The target is an HPr domain-containing protein from Enterovibrio: MEEHVKAKVWLTGGFDLHVRPAARLARLMQGYDARVELAETVDGPWVCATRQAALVRLKLRSDYPVYIRASGQDKIAAMSVIVDCLEGVDCQQRENR

The starting binder is a nanobody, numbered sequentially along its chain: QVQLVESVGGLVQPGDSLRLSCAASGPGSRIYINAWFRQVPGKEREFVSHIKRKGTTVYADSVEGRFTISRDSAKRTVYLQMNTLAPEDTAAYYCAADVGRGDVQGLLDGVLSWGQGTLVTVSS

Folding the sequences together gives this model.
């Protein structure tokens, strides 16, 4: 359970993690057997993606990357989904077009 | 059915670099997720890296910063640039792609097309 997968994502313009998108993301991540965390820097502090209030407080800017790490049985799938959400592609489990 | 063929690996020294390629052939399936895994004999196959259709990359912690995955869609080829190789990187390297559904669950549920594997040996 200590192994992580990591991604570094530059947000596509227009992405906004306000209350409703944060709630949607948090709910989506709860469907995976994985711990997914986000940070503004490579050293943290890390915010659990299932915590809506913490997601809302995270400052996300298009000039800086968002760092993501995931561990657990579903880490690869969960990582792929959250990357899609942050890039404005799709906040659902199925692949978009 | 898509066939994935990895390039020949090699025997290298610690600190060396090596670039692997994986070419896809076969009927017109789309490849949504291209990935590399590796396996040390006696251990389970472990994730190394993947690249999403839009180009975003994901890495295992053990290779992040040293390995780079990339893709040439025109050639239907994915690459793994491996820098600063260490004896711990010795493994059979497999490329994989989700060829059936185009979603991430293929990586978890075995809906993947796999290469035959190529051995990379970093001398100790």
């Amino acid at each position: 359970m200590e192994e992580h997968v990591k991604a570094k994502v530059w947000l596509t313009g227009g992405f906004d993690l306000h209350v409703r998108p944060a709630a949607r993301l948090a709910r989506l991540m709860q469907g995976y057997d994985a711990r997914v965390e986000l940070a503004e820097t490579v050293d943290g502090p890390w915010v659990c993606a299932t915590r809506q209030a913490a997601l809302v407080r995270l400052k996300l800017r298009s000039d800086y990357p968002v760092y993501i790490r995931a561990s657990g049985q579903d880490k690869i799938a969960a990582m792929s989904v959250i990357v899609d959400c942050l890039e404005g592609v799709d906040c659902q489990q199925r692949e978009n077009r | 059915q898509v066939q994935l063929v990895e390039s020949v690996g090699g025997l290298v020294q610690p600190g060396d670099s090596l670039r692997l390629s994986c070419a896809a052939s076969g009927p017109g399936s789309r490849i949504y997720i291209n990935a590399w895994f590796r396996q040390v004999p006696g251990k389970e196959r472990e994730f190394v890296s993947h690249i999403k259709r839009k180009g975003t990359t994901v890495y295992a912690d053990s290779v992040e910063g040293r390995f780079t995955i990339s893709r040439d869609s025109a050639k239907r080829t994915v690459y793994l640039q491996m820098n600063t190789l260490a004896p711990e990187d010795t493994a059979a390297y497999y490329c994989a792609a989700d060829v059936g559904r185009g979603d991430v669950q293929g990586l978890l549920d075995g809906v993947l097309s796999w290469g035959q594997g190529t051995l990379v040996t970093v001398s100790s």

The site spans a target helix, running through Ile76, Ala77, Met79, Ser80, Val83, Asp84 and Glu87, a neighbouring strand from Val5 to Val9, and nearby loops. At the start, the binder's CDR2 bridges helix and strand, framework residues Phe47 and Asp61 meet the strand end of the site, and CDR3 rests against the helix through Val104 and Leu108.

All structures and effects on binding described here come from computation, not experiment. Each trial mutates the parent, meaning the best design so far, and is ranked against it.

## Trial 1: K54R

K54R ranks about level with the parent and is not kept. The binder's Lys54, in CDR2, packs against Val89 in a target loop, and arginine does the same. Both offer a long aliphatic stem with a positive tip, so the contact plausibly has little reason to favor either.

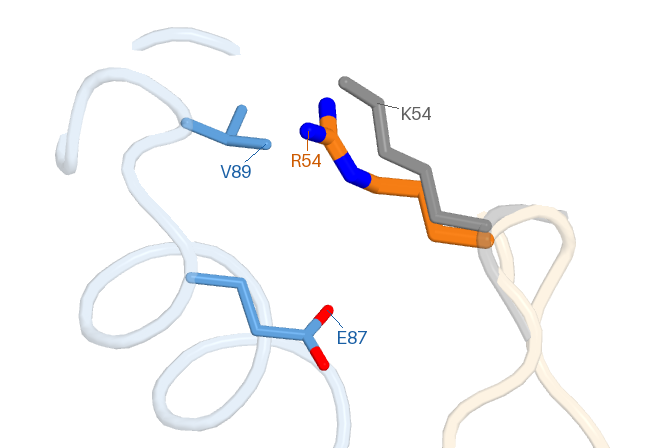
K54R is shown near target Glu87 and Val89, with the old side chain in gray, the new one in orange and target residues in blue. Here and below, any dashes link polar atoms that lie close in one sampled model; some don't hold up in repeat predictions, and the text doesn't count them.

## Trial 2: Y32H

With Y32H, the design ranks lower, and the parent stands. Neither tyrosine nor histidine at this CDR1 position makes lasting contact with the target. The binder's Val104 gains packing on target Ile76, but that does not account for a drop, and the cause remains unclear.

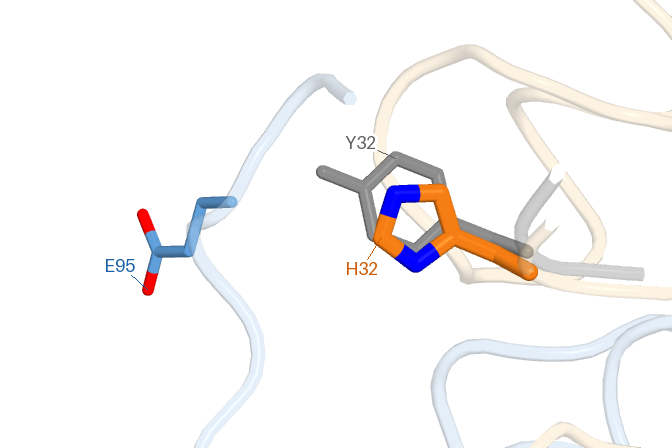
Y32H is shown with target Glu95.

## Trial 3: T57V

T57V ranks lower and is dropped. In the parent, CDR2 residue Thr57 only grazes target Lys6 and Ala7, while the variant cannot be placed reliably on the target. Valine has nearly the shape of threonine but lacks its hydroxyl, so that group may help support the local structure of CDR2.

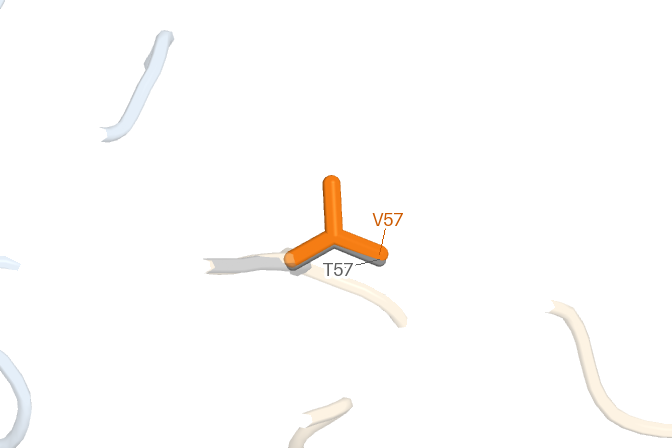
T57V is shown with no target residue close enough to draw.

## Trial 4: T56I+Y59S+G102R

T56I+Y59S+G102R ranks far lower, with no dependable binding pose, and is discarded. In the parent's CDR2, Thr56 packs on target Val83 and hydrogen-bonds to Glu87, while Tyr59 pairs its backbone with that of target Lys6. Gly102, in CDR3, has no persistent contact.

Isoleucine cannot make the side-chain hydrogen bond, serine removes much of the bulk at 59, and arginine adds size and charge in place of a flexible glycine. Any of these could contribute.

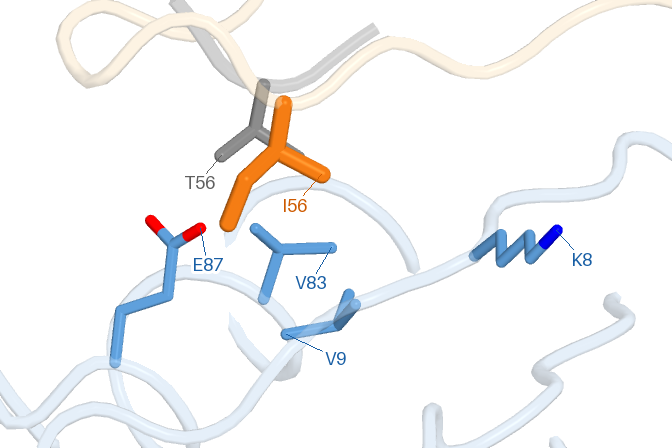
T56I is shown with target Lys8, Val9, Val83 and Glu87, the variant being laid onto the parent's pose.

## Trial 5: R30S

R30S ranks higher and becomes the parent. This CDR1 position has no stable contact with the target before or after, and the only change noted at the interface is that the binder's Val104 stops packing on target Ser80. The contacts do not explain the gain, which may be an indirect effect on the binder's loops.

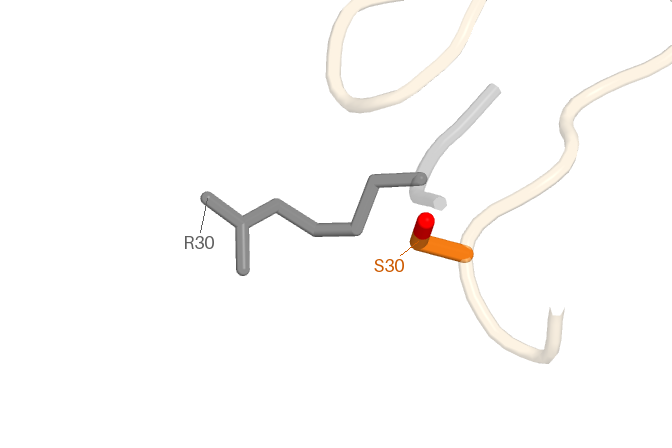
R30S is shown with no target residue within drawing range.

## Trial 6: V104L

The design ranks higher with V104L, which is carried forward. In the current parent, CDR3 residue Val104 packs on Ile76 of the target helix, and leucine keeps that partner. Leucine reaches one carbon farther and branches farther from the backbone, so it may fit this hydrophobic surface more snugly.

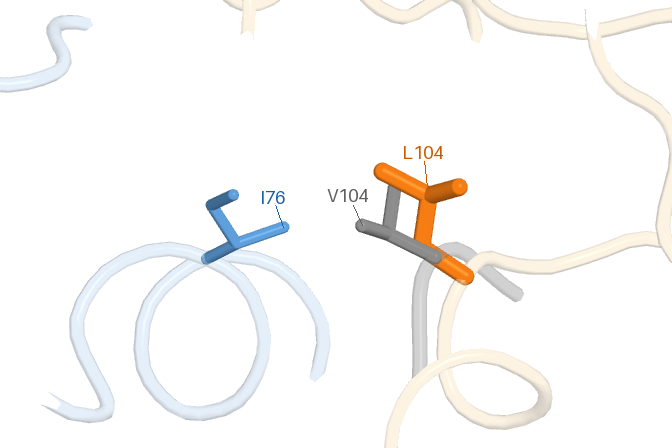
V104L is shown beside target Ile76.

## Trial 7: Y59I

Y59I ranks higher and joins the parent. The backbone hydrogen bond between this CDR2 position and target Lys6 survives, and isoleucine adds packing against the same lysine. The binder's framework Glu64 also gains a salt bridge with Lys6.

A lysine offers both a nonpolar stem and a charged tip. Replacing the aromatic ring with a compact, branched side chain may let the binder use both.

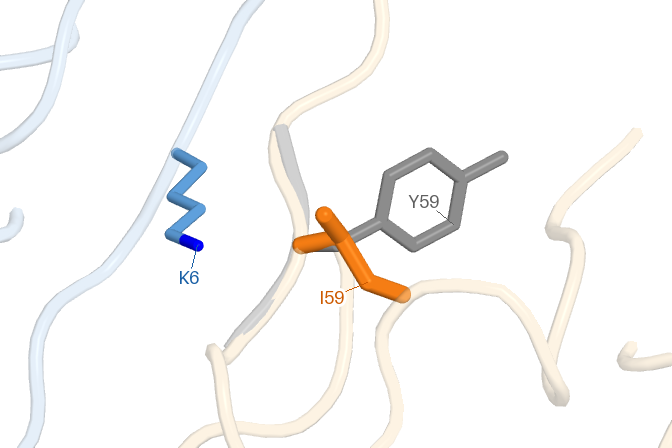
Y59I is shown beside target Lys6.

## Trial 8: I59Y+G100D+G106N

Together, I59Y+G100D+G106N rank lower, so the parent is unchanged. Tyrosine at 59 retains the backbone bond to target Lys6, but the packing there and the salt bridge from binder Glu64 both disappear. In CDR3, neither glycine had a regular contact. Asp100 now brushes target Ser80, Asn106 finds no partner, and Leu104 gains packing on target Ala77.

Undoing the previous mutation is a likely contributor, although losing the glycines could also matter.

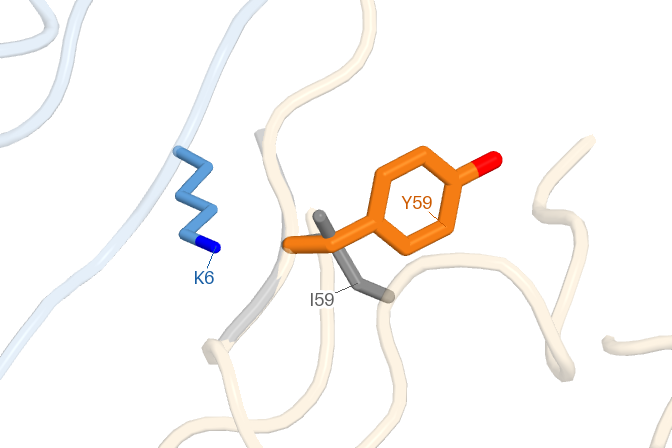
I59Y is shown with target Lys6.

## Trial 9: Q105R

Q105R leaves the ranking essentially unchanged and is not adopted. The binder's Gln105, in CDR3, has no consistent contact, whereas arginine forms a salt bridge with Glu95 in a target loop. An exposed charge pair can cost about as much in lost hydration and mobility as it returns, which may be the case here.

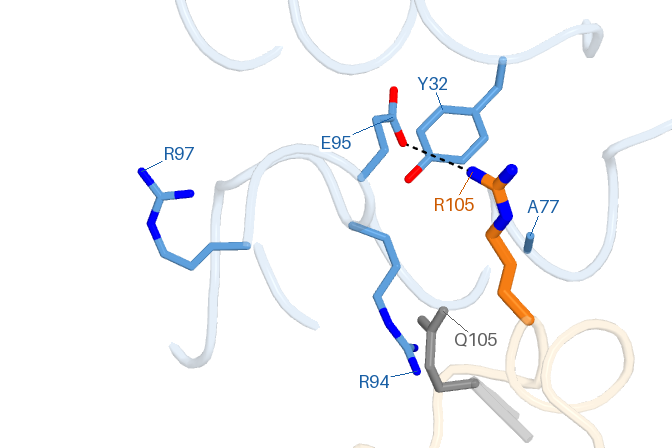
Q105R is shown with target Tyr32, Ala77, Arg94, Glu95 and Arg97.

## Trial 10: K54R+Q105R+G110P

K54R+Q105R+G110P ranks about the same as the parent, which stays. At binder position 54, a hydrogen bond to the backbone of target Glu87 gives way to a salt bridge with that residue, and packing on Val89 persists. Arg105 now lies against the target's Tyr32 and Ala77 and pairs with Asp74. CDR3 position 110 makes no lasting contact as glycine or proline.

Arg105 has different partners from those in the previous trial, suggesting that it has no single preferred seat.

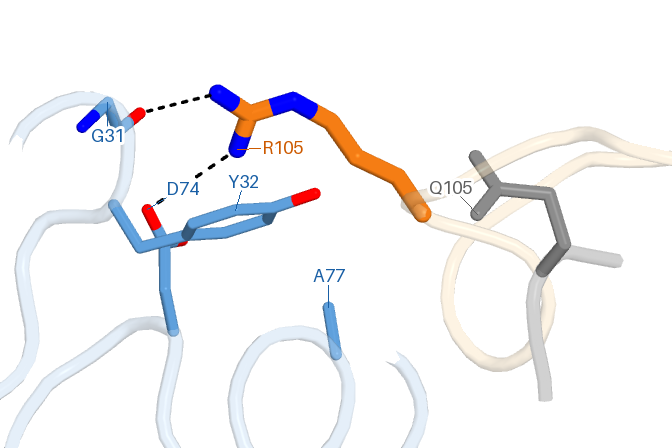
Q105R is shown with target Gly31, Tyr32, Asp74 and Ala77, the old binder being laid onto the new pose.

## Trial 11: K54R

Tried alone on the current parent, K54R again ties and is set aside. Arginine keeps the packing on target Val89 but lacks the lysine's hydrogen bond to the Glu87 backbone, and the salt bridge from trial 10 does not recur. Packing is the constant feature at this position, while the polar contact seems to matter little.

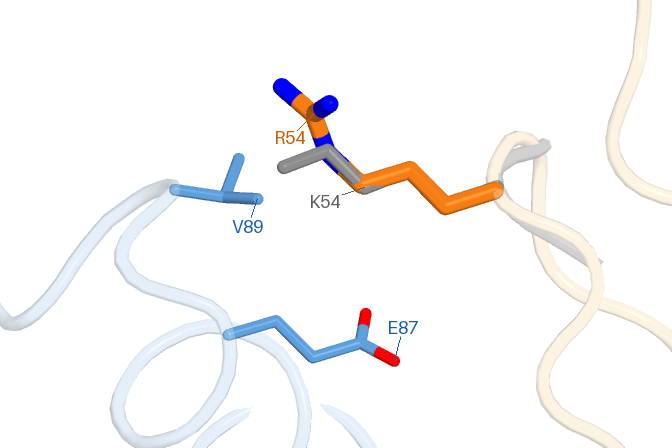
K54R is shown beside target Glu87 and Val89.

## Trial 12: K52Q+L104Y+Q105L

K52Q+L104Y+Q105L ranks higher, and all three mutations enter the parent. In CDR2, Lys52 hydrogen-bonds to target Ser80, packs on Val83 and forms a salt bridge with Asp84. Glutamine hydrogen-bonds to the Ser80 backbone and to Asp84, and packs on both Ser80 and Val83. A neutral amide can thus serve this polar stretch of helix.

In CDR3, Leu104 has only slight contact with target Ile76 in the outgoing parent, whereas the larger tyrosine packs against it. Leu105 settles against target Glu95 and Asn96, where glutamine had no steady partner. Each change is plausible as a benefit, but their shares cannot be separated.

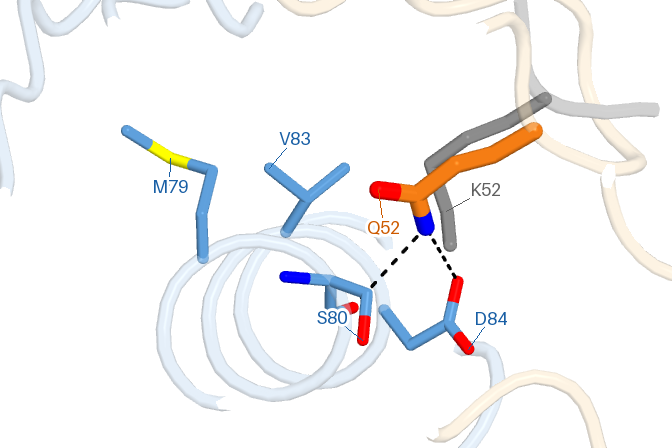
K52Q is shown with target Met79, Ser80, Val83 and Asp84.

## Trial 13: T56R+T57Y+V58Q

The ranking falls far lower with T56R+T57Y+V58Q, and none is retained. No reliable pose emerges. In the parent's CDR2, Thr56 engages target Val83 and Glu87, Thr57 skims Lys6 and Ala7, and Val58 packs on Val5 and Met79.

All three replacements are larger, and glutamine brings a polar group to a hydrophobic patch. Crowding and mismatched polarity are reasonable suspects, though no single mutation can be blamed.

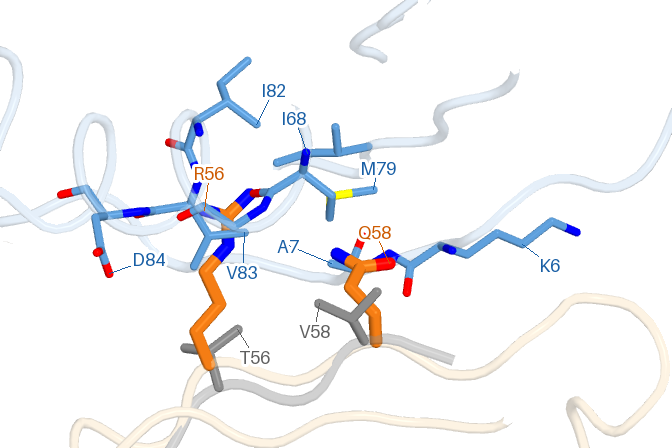
V58Q and T56R are shown with target Lys6, Ala7, Ile68, Met79, Ser80, Ile82, Val83 and Asp84, the variant being laid onto the parent's pose.

## Trial 14: T57M+V58G+R101L

T57M+V58G+R101L also ranks far lower, leaving the parent in place. Like threonine, Met57 only grazes the target strand. Gly58 has no side chain to replace valine's packing on target Val5 and Met79. In CDR3, Leu101 loses the arginine's faint contact with target Gln92 and Arg94.

Elsewhere, the binder's Tyr104 gains packing on target Val81 and Asp84, while Asp103 loses its packing on Arg94. The space vacated at 58 is a plausible cause of the drop, but it is not tested alone.

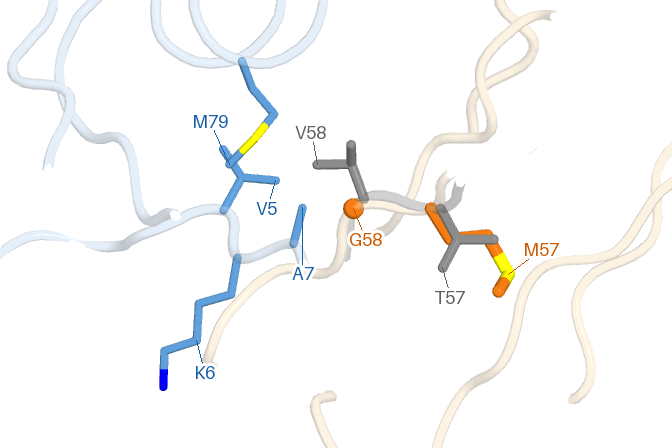
V58G and T57M are shown with target Val5, Lys6, Ala7 and Met79.

## Trial 15: I59Y

On its own, I59Y ranks lower, so isoleucine stays. The backbone bond to target Lys6 is preserved, but binder Glu64 again loses its salt bridge to that lysine, and Asp103 no longer packs on target Arg94. This isolated reversal agrees with trials 7 and 8, and suggests that isoleucine helps partly by allowing Glu64 to pair with Lys6.

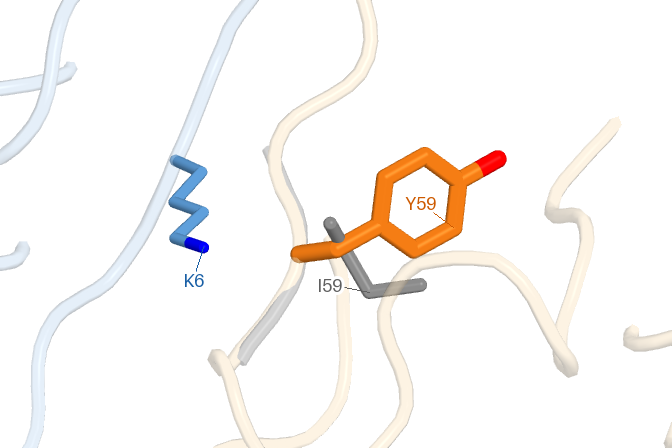
I59Y is shown next to target Lys6.

## Trial 16: H50Y+V58F+D103W

H50Y+V58F+D103W ranks far lower and is not carried forward. In CDR2, His50 lightly touches target Ile76 and Ser80, and tyrosine touches only Ser80. Phe58 extends valine's contact with Val5 and Met79 to Ala7, Ser80 and Val83. In CDR3, Trp103 trades the aspartate's packing on target Arg94 for a glancing contact with Ala77.

The pose shifts, with binder Asp61 gaining packing on target Glu3 and Gln52 losing its packing on Ser80. The bulky rings may push the binder out of register, so a residue that touches more of the target need not mean a better fit.

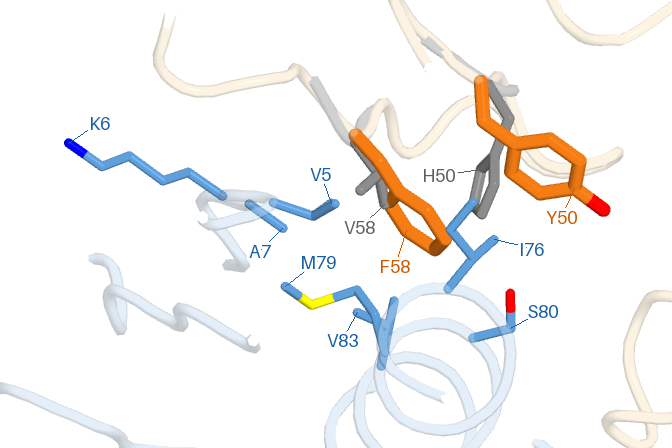
V58F and H50Y are shown with target Val5, Lys6, Ala7, Ile76, Met79, Ser80 and Val83.

## The resulting design

The best design overall is the parent from trial 12: QVQLVESVGGLVQPGDSLRLSCAASGPGSSIYINAWFRQVPGKEREFVSHIQRKGTTVIADSVEGRFTISRDSAKRTVYLQMNTLAPEDTAAYYCAADVGRGDYLGLLDGVLSWGQGTLVTVSS

It carries R30S+K52Q+Y59I+V104Y+Q105L relative to the start, ranks far higher, and has a confidently predicted interface.

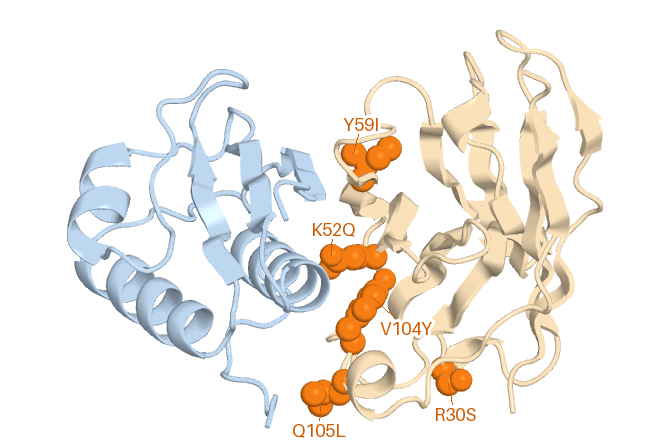
The whole final complex is shown with the target in pale blue, the binder in pale orange and side chains that differ from the start as orange spheres.

## What this target wants

Along the target strand, the predictions favor backbone pairing with Lys6, isoleucine over tyrosine at binder position 59, and the acidic binder residues Asp61 and Glu64 around that lysine's charge. The binder's Phe47 and Val58 cover the hydrophobic patch formed by target Val5, Ile76 and Met79.

Along the helix, they favor side chains that both pack and hydrogen-bond, as binder Gln52 does with Ser80, Val83 and Asp84, and Thr56 with Val83 and Glu87. Lysine or arginine serves at 54, against target Val89. In CDR3, leucine or tyrosine at 104 suits target Ile76. The best design also bonds the Gly102 backbone to target Ser80 and rests Asp103 and Leu105 on the loop from Arg94 to Asn96. Away from the interface, serine is preferred to arginine at binder position 30, and tyrosine to histidine at 32.

The predictions argue against disturbing the binder's Thr56, Thr57 and Val58. Every variant that alters this stretch ranks lower, although only T57V is tested alone. They also discourage adding several bulky side chains at once, and show no reward for the salt bridges made by arginine at 54 or 105.